The target is a DUF3293 domain-containing protein from an Opitutae bacterium.

Target sequence: MNREYFKTIFLIPKIPEFWPVEFAIITANNPMDVKLPDQENDLRNQKLFDKIRDKVFLNIVGSSPDRSHQEHSFALTCSIQEAIQIGEEFEQRAVFYVREGMLKLIECSSSKSQEMGSFEDRLLLG

Starting minibinder, 65 residues: SLAAYYRRKLRSAVYEYKFFKQVVYELGQGPLTPEEIKKKDKEYKAAIKYYKKKYKEAIANGDDN

The two are predicted to dock like this:
């Protein structure tokens, strides 16, 4: 798994006081880590938005620590199985999942997960 | 135990409801219509009531080991 995933921080304009016990952070940007033009990534994220339209979710940005690489994403209440299914549909190598404040990276093809520590420690205003 | 299971489900339902309320009422995000919001509000409350009942039943039946 690409080491850049483990450096990810999350940017949000207003931090909610309460998070679900379990939720996923998913993007449709840059399928299989292939960087696409912004217009194509926006179209892919619009399709993801349409798929999750009936769910409860927030806009959130997954970002490199220096903020030079950012992916518009959605934080949504769903199960691990649903998160993996959505990630596979949108050709994502991995999705993020949070359980009881602990962040992990889940590889969609294998369902293998790796712990990333506290979600809140990576959460910044932006 | 069965009681621990329902306690976890109840806690999860409560946090999901709080998150939902923040998203739709405080932040005003998402594409849900007022009628969809009212329906989900009702569903969250029903889920909380259900898991509270099941938790109490599990405790009463001694399924808390």
């Amino acid at each position: 798994m690409n080491r850049e995933y483990f450096k990810t921080i999350f940017l949000i304009p207003k931090i909610p006081e309460f998070w679900p016990v379990e939720f996923a952070i998913i993007t449709a940007n840059n399928p299989m880590d292939v960087k696409l033009p912004d217009q194509e990534n926006d179209l892919r994220n619009q399709k993801l938005f349409d798929k999750i339209r009936d769910k409860v979710f927030l806009n959130i940005v997954g970002s490199s620590p220096d903020r030079s690489h950012q992916e518009h994403s959605f934080a949504l209440t769903c199960s691990i199985q649903e998160a993996i299914q959505i990630g596979e549909e949108f050709e994502q190598r991995a999705v993020f999942y949070v359980r009881e404040g602990m962040l992990k990276l889940i590889e969609c093809s294998s369902s293998k997960s790796q712990e990333m520590g506290s979600f809140e420690d990576r959460l910044l205003l932006g | 135990s069965l009681a621990a299971y329902y306690r976890r489900k109840l806690r999860s339902a409560v946090y999901e409801y709080k998150f939902f309320k923040q998203v739709v009422y405080e932040l005003g995000q998402g594409p849900l219509t007022p009628e969809e919001i009212k329906k989900k509000d009702k569903e969250y409350k029903a889920a909380i009531k259900y898991y509270k009942k099941k938790y109490k039943e599990a405790i009463a039946n001694g399924d808390d080991n």

All structures here are computer models, and every effect on binding is a prediction that no experiment has tested.

Does the binder bind more poorly with Y44->I, in its second helix? Yes, predicted binding is weaker. The tyrosine only grazes the target's V56, and the isoleucine makes no lasting contact. In the binder's loop, Q29 picks up the target's L58 while L32 lets go of the target's D54. The ring may help position its neighbors, though these small shifts don't clearly explain the loss. The starting design remains the current lead.

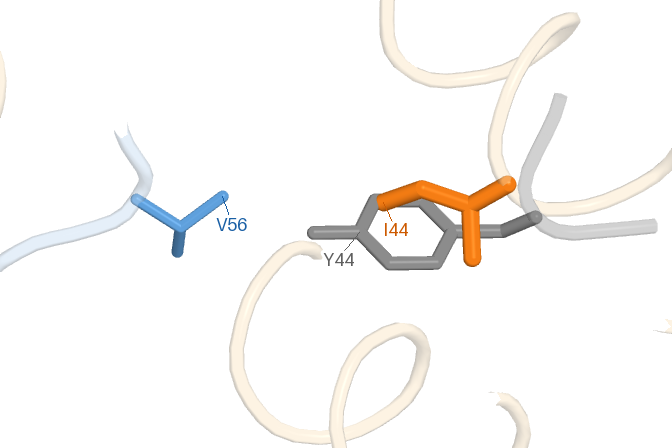
Y44->I beside the target's V56, with the old side chain in gray, the new one in orange and target residues in blue. Only one of the repeated predictions is pictured each time, with dashes for its possible hydrogen bonds; only those that persist from model to model count as bonds in the text.

Does F19->I, in the first helix, reduce the binder's hold on the target? Yes, the predicted hold drops sharply. The binder's F19 nestles against the target's W19, P20, V56 and L58, a hydrophobic patch assembled from two separate stretches of chain. With isoleucine, the binder can no longer be placed reliably. A shorter, branched side chain probably cannot span the patch as the flat ring does.

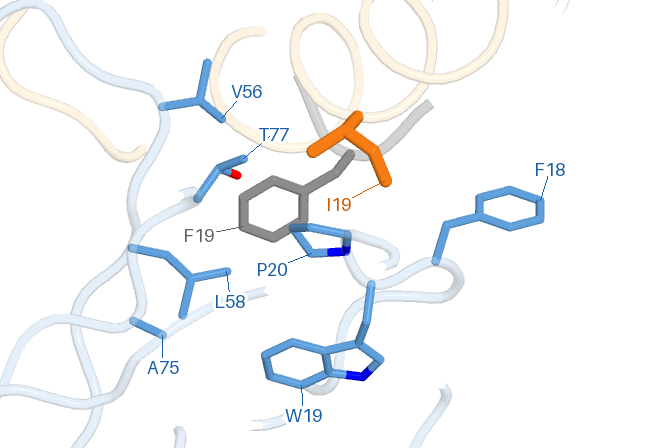
F19->I among target residues including W19, P20, V56 and L58.

Next door, does F20->D make the binder less sticky? Yes, far less sticky in the model. The binder's F20 rests on V56 in a target loop, and the aspartate variant finds no convincing way to dock. A small, charged side chain is presumably a poor partner for valine, which offers nothing to make up for the water a carboxylate must shed.

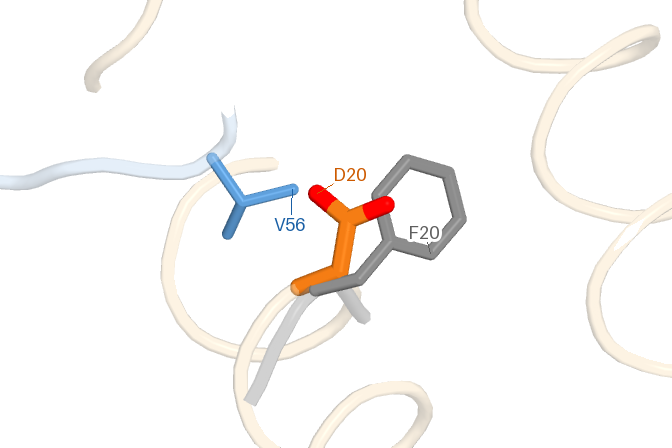
F20->D next to the target's V56.

What do K18->R in the first helix and K40->E in the second do to the interaction? Together they loosen the predicted interaction greatly. Arginine lies against the target's F18 just as lysine does, but glutamate loses K40's hydrogen bond to the backbone of the target's D54. The binder's S12 and L32 also come away from the target's V21 and D54, respectively. This round alone cannot divide the blame between the replacements, and neither is kept.

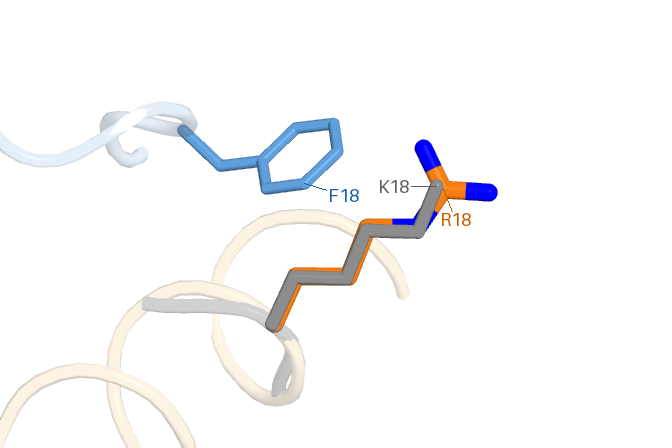
K18->R beside the target's F18.

Is the Q22->S variant a poorer binder than the current lead? No, predicted binding is comparable. From the first helix, Q22 touches the target's P16, E17 and F18 and hydrogen-bonds to the backbone of the last two. The shorter serine merely brushes P16 and E17. The contacts don't explain why giving up so much costs so little, a reminder that a modeled hydrogen bond need not be essential. With nothing gained, Q22 stays.

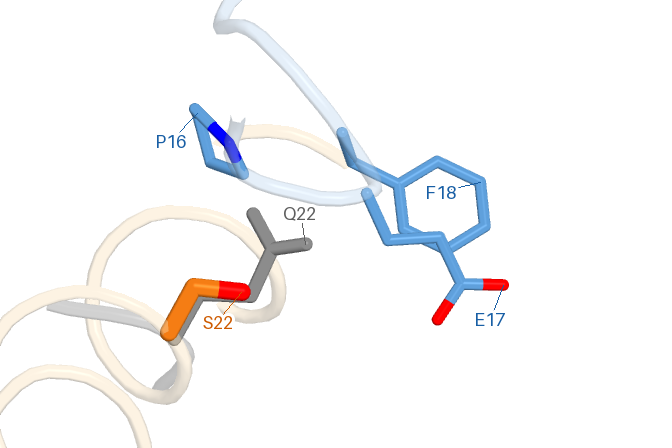
Q22->S alongside the target's P16, E17 and F18.

Does L32->Y, in the binder's loop, weaken its grip? No, the computed grip is about the same. Leucine leans on the target's D54, whereas tyrosine hydrogen-bonds to the backbone of the target's K55. The binder's F19, V23 and Q29 gain contacts with the target's T77, F57 and L58, respectively, while its L27 loses L58. The exchanges seem to cancel out, and leucine is retained.

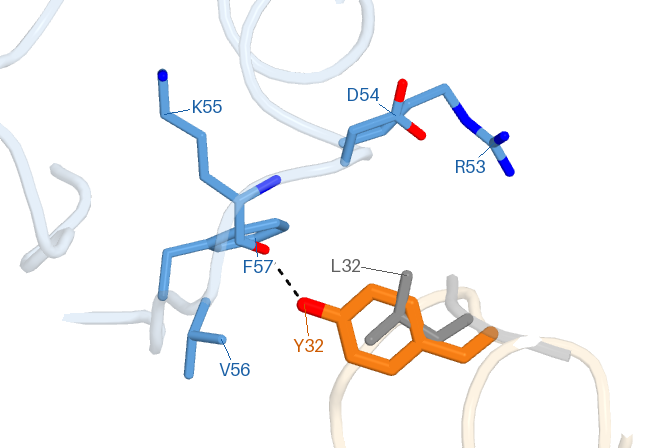
L32->Y along the target's R53 through F57.

With Y15->E and E26->P, both in the first helix, does the binder stick less well? Yes, it is predicted to stick much less well. In the current lead, Y15 covers the target's V21 and E26 has no steady partner, while the variant has no trustworthy bound arrangement. Glutamate brings a charge to a nonpolar contact, and proline lacks the backbone hydrogen a helix normally relies on. Either or both could be responsible.

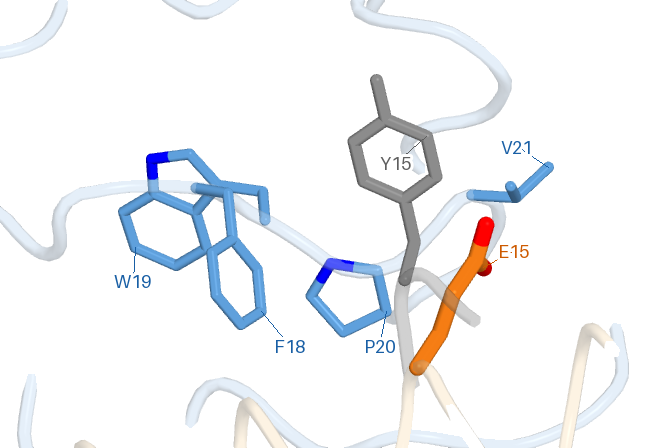
Y15->E near the target's F18, W19, P20 and V21.

What does V23->L do to the interaction? It loosens it in the model. The binder's V23, in the first helix, sits against the target's V56 and L58. Leucine keeps both and reaches the target's F57, and the binder's F19 gains the target's T77, but the binder's L27 loses L58. The larger side chain may crowd a spot that valine already fits, so touching more of the target brings no benefit.

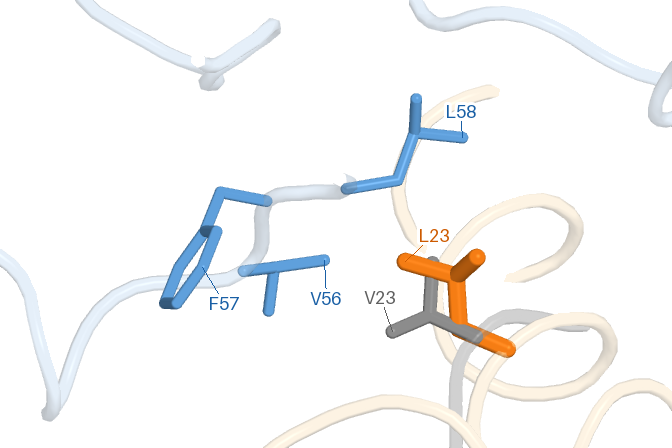
V23->L against the target's V56, F57 and L58.

Does F19->D leave the binder worse off than the current lead? Yes, predicted binding is far poorer. Where phenylalanine meets the target's W19, P20, V56 and L58, aspartate yields no dependable complex. It removes the ring and presents a negative charge to an oily surface, and both changes are likely to be costly.

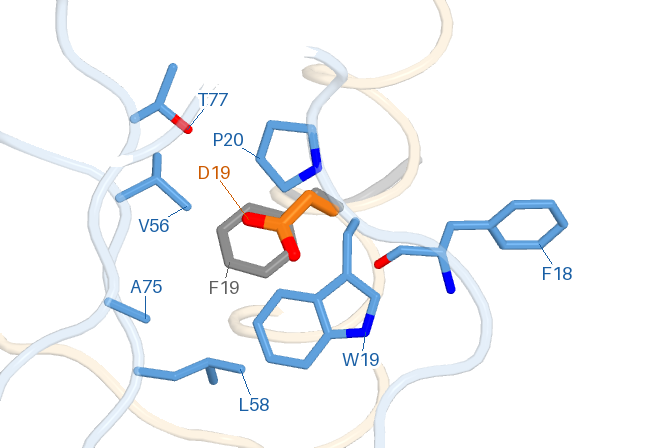
F19->D, laid onto the earlier design's pose, with target residues including W19, P20, V56 and L58.

Does K40->E by itself reduce the binder's hold? Yes, the modeled hold is reduced. Lysine can donate a hydrogen bond to the backbone of the target's D54, while a negatively charged glutamate cannot, and here it finds no other steady contact. It may also be repelled by D54's acidic side chain. The loss is smaller than when K18->R comes with it, which suggests that arginine adds to the damage in that pair.

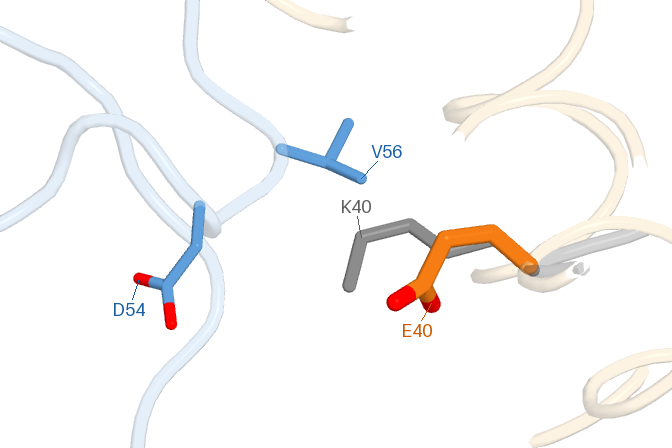
K40->E near the target's D54 and V56.

Does adding one hydroxyl group, with F20->Y, make the binder less sticky? Yes, predicted stickiness falls a long way. Both rings lie on the target's V56, so the contacts offer no explanation. One possibility is that this site favors a wholly nonpolar side chain, and the hydroxyl lands where it has no good hydrogen-bonding partner.

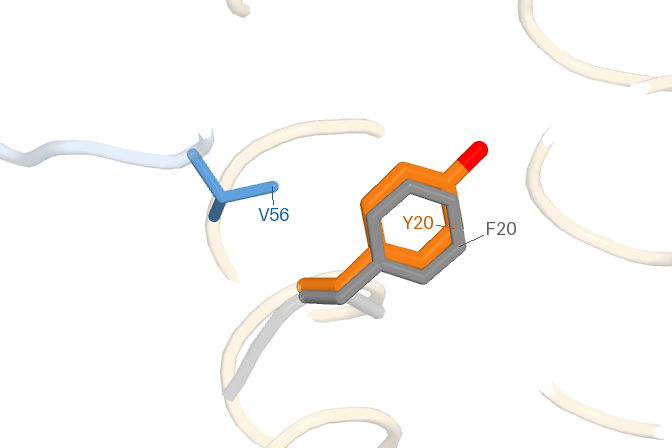
F20->Y beside the target's V56.

What happens to the interaction with F19->L? It is predicted to loosen drastically. Leucine is hydrophobic and, unlike isoleucine, does not branch next to the backbone, yet this variant also fails to settle into a credible position. The patch formed by the target's W19, P20, V56 and L58 appears to need the size and flat shape of the phenylalanine ring as well as its greasiness.

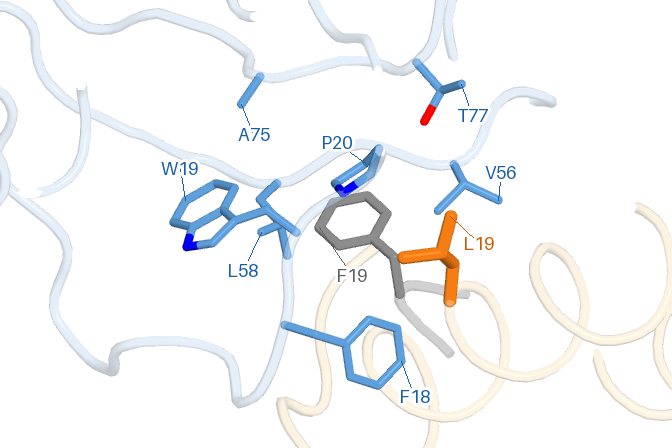
F19->L among target residues including W19, P20, V56 and L58.

Does the F20->E variant bind more poorly? Yes, computed binding is weaker, though the drop is smaller than with aspartate or tyrosine. Glutamate still touches the target's V56, while the binder's L27 slips off the target's L58. Its extra methylene may preserve some nonpolar contact that aspartate cannot, and its flexibility may let the polar tip turn away as tyrosine's cannot. Phenylalanine stays.

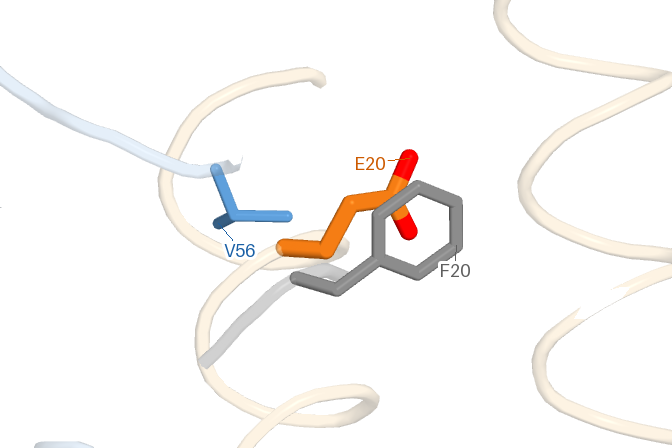
F20->E next to the target's V56.

Does K18->L weaken the binder's hold on the target? No, the predicted hold becomes firmer. Lysine and leucine both lie against the target's F18, so the partner is unchanged. Leucine probably suits that aromatic ring better because it offers a compact hydrocarbon surface without the charge that lysine and arginine carry. This variant becomes the current lead.

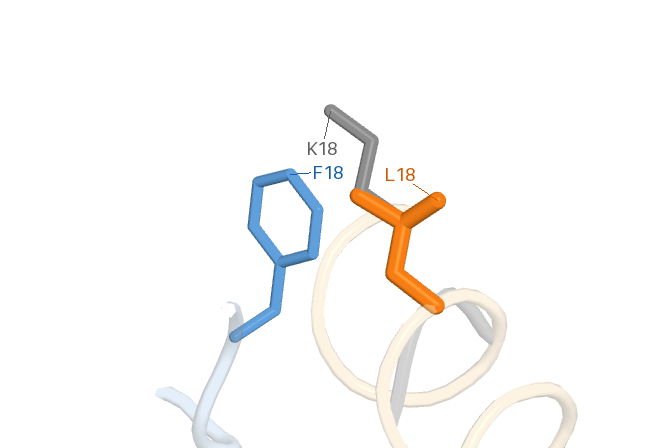
K18->L against the target's F18.

With L18 in place, do the loop replacements G28->K and Q29->E make the binder less sticky? No, it is predicted to become stickier. The binder's position 28 has no steady target contact before or after, and its position 29 rests on the target's L58 either way, so the contacts don't account for the gain. Replacing glycine might restrain the loop, or the new charges might suit their surroundings, but neither replacement can be credited alone. Both join the current lead.

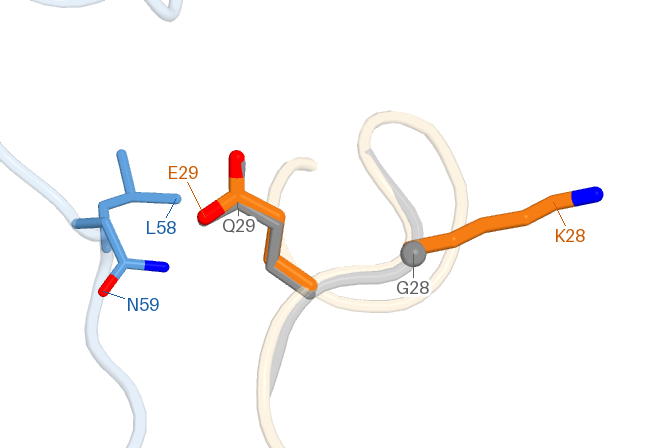
Q29->E and G28->K near the target's L58 and N59.

What does V23->M do to the interaction? It loosens it severely in the model. Methionine touches the target's V56 and L58, as valine does, but the binder's L27 and E29 both lose contact with L58. As with leucine at this position, a longer side chain seems to push its neighbors off the target's strand. Valine is kept.

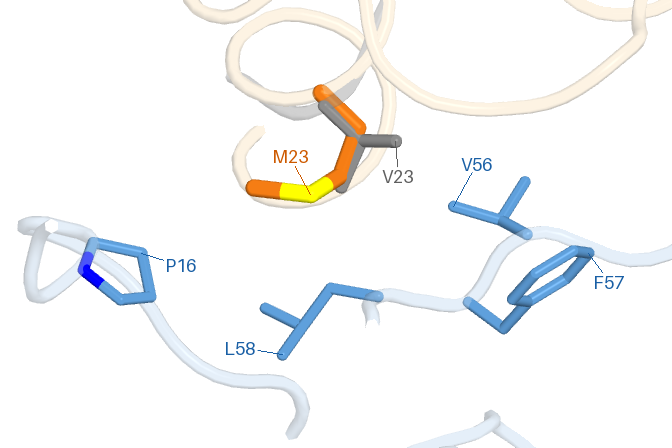
V23->M with the target's P16, V56, F57 and L58.

Is the Y15->W variant a poorer binder than the current lead? Yes, its expected binding is much weaker. In the current lead, Y15 lies across the target's F18 and V21, and tryptophan touches the same residues, leaving the cause unclear. Its bulkier double ring may fit less comfortably along this target loop. Tyrosine stays.

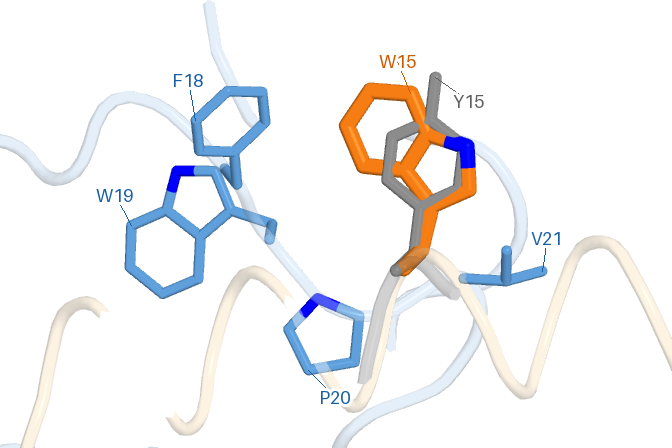
Y15->W alongside the target's F18, W19, P20 and V21.

Does P31->G, in the binder's loop, reduce its grip? No, the modeled grip becomes firmer. Proline sits against the target's F49, R53 and F57, and glycine trades that packing for a hydrogen bond from its own backbone to R53. The binder's E29 also gains a hydrogen bond to the target's N59, while its L27 leaves the target's L58. Glycine's flexibility may let the loop reach these polar partners. The replacement is kept.

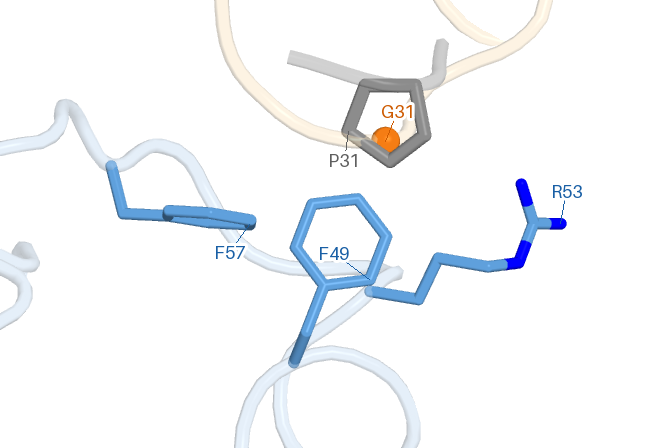
P31->G near the target's F49, R53 and F57.

The best design overall carries K18->L, G28->K, Q29->E and P31->G. Its interface is modeled with confidence, and it is predicted to bind far better than the starting design.

Final sequence: SLAAYYRRKLRSAVYEYLFFKQVVYELKEGGLTPEEIKKKDKEYKAAIKYYKKKYKEAIANGDDN

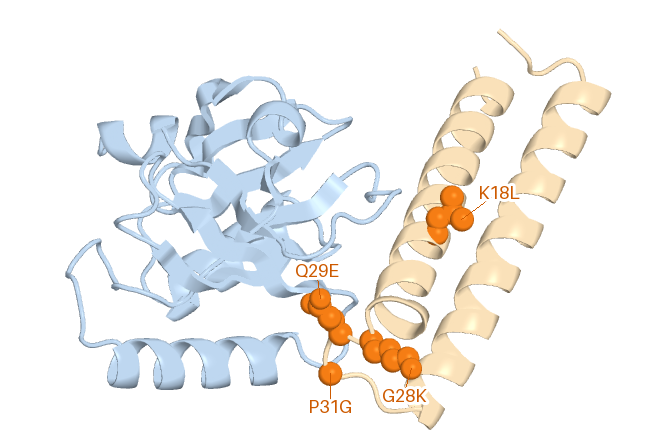
The final complex, with the target in pale blue, the binder in pale orange and the side chains that differ from the start as orange spheres.

Against this target, the predictions favor a helix with a closely fitted hydrophobic face, covering the target's F18 to V21 loop together with its V56 and L58. On the binder, that means phenylalanine at 19 to bridge the two stretches, phenylalanine at 20, tyrosine at 15, leucine at 18 and a small valine at 23. They disfavor aliphatic or acidic replacements at 19, acids or an added hydroxyl at 20, tryptophan at 15 and longer side chains at 23. Glutamate at 15 combined with proline at 26 also fares badly.

Around that face, the predictions favor polar contacts along the target's R53 to N59. The binder's G31 bonds to the target's R53, its E29, introduced together with K28, bonds to the target's N59, and its E36 forms a salt bridge with R53, although that bridge is never tested. Lysine is preferred to glutamate at binder position 40, facing the target's D54, and tyrosine to isoleucine at 44. Binder positions 22 and 32 look more forgiving, accepting serine and tyrosine, respectively, with little change in predicted binding.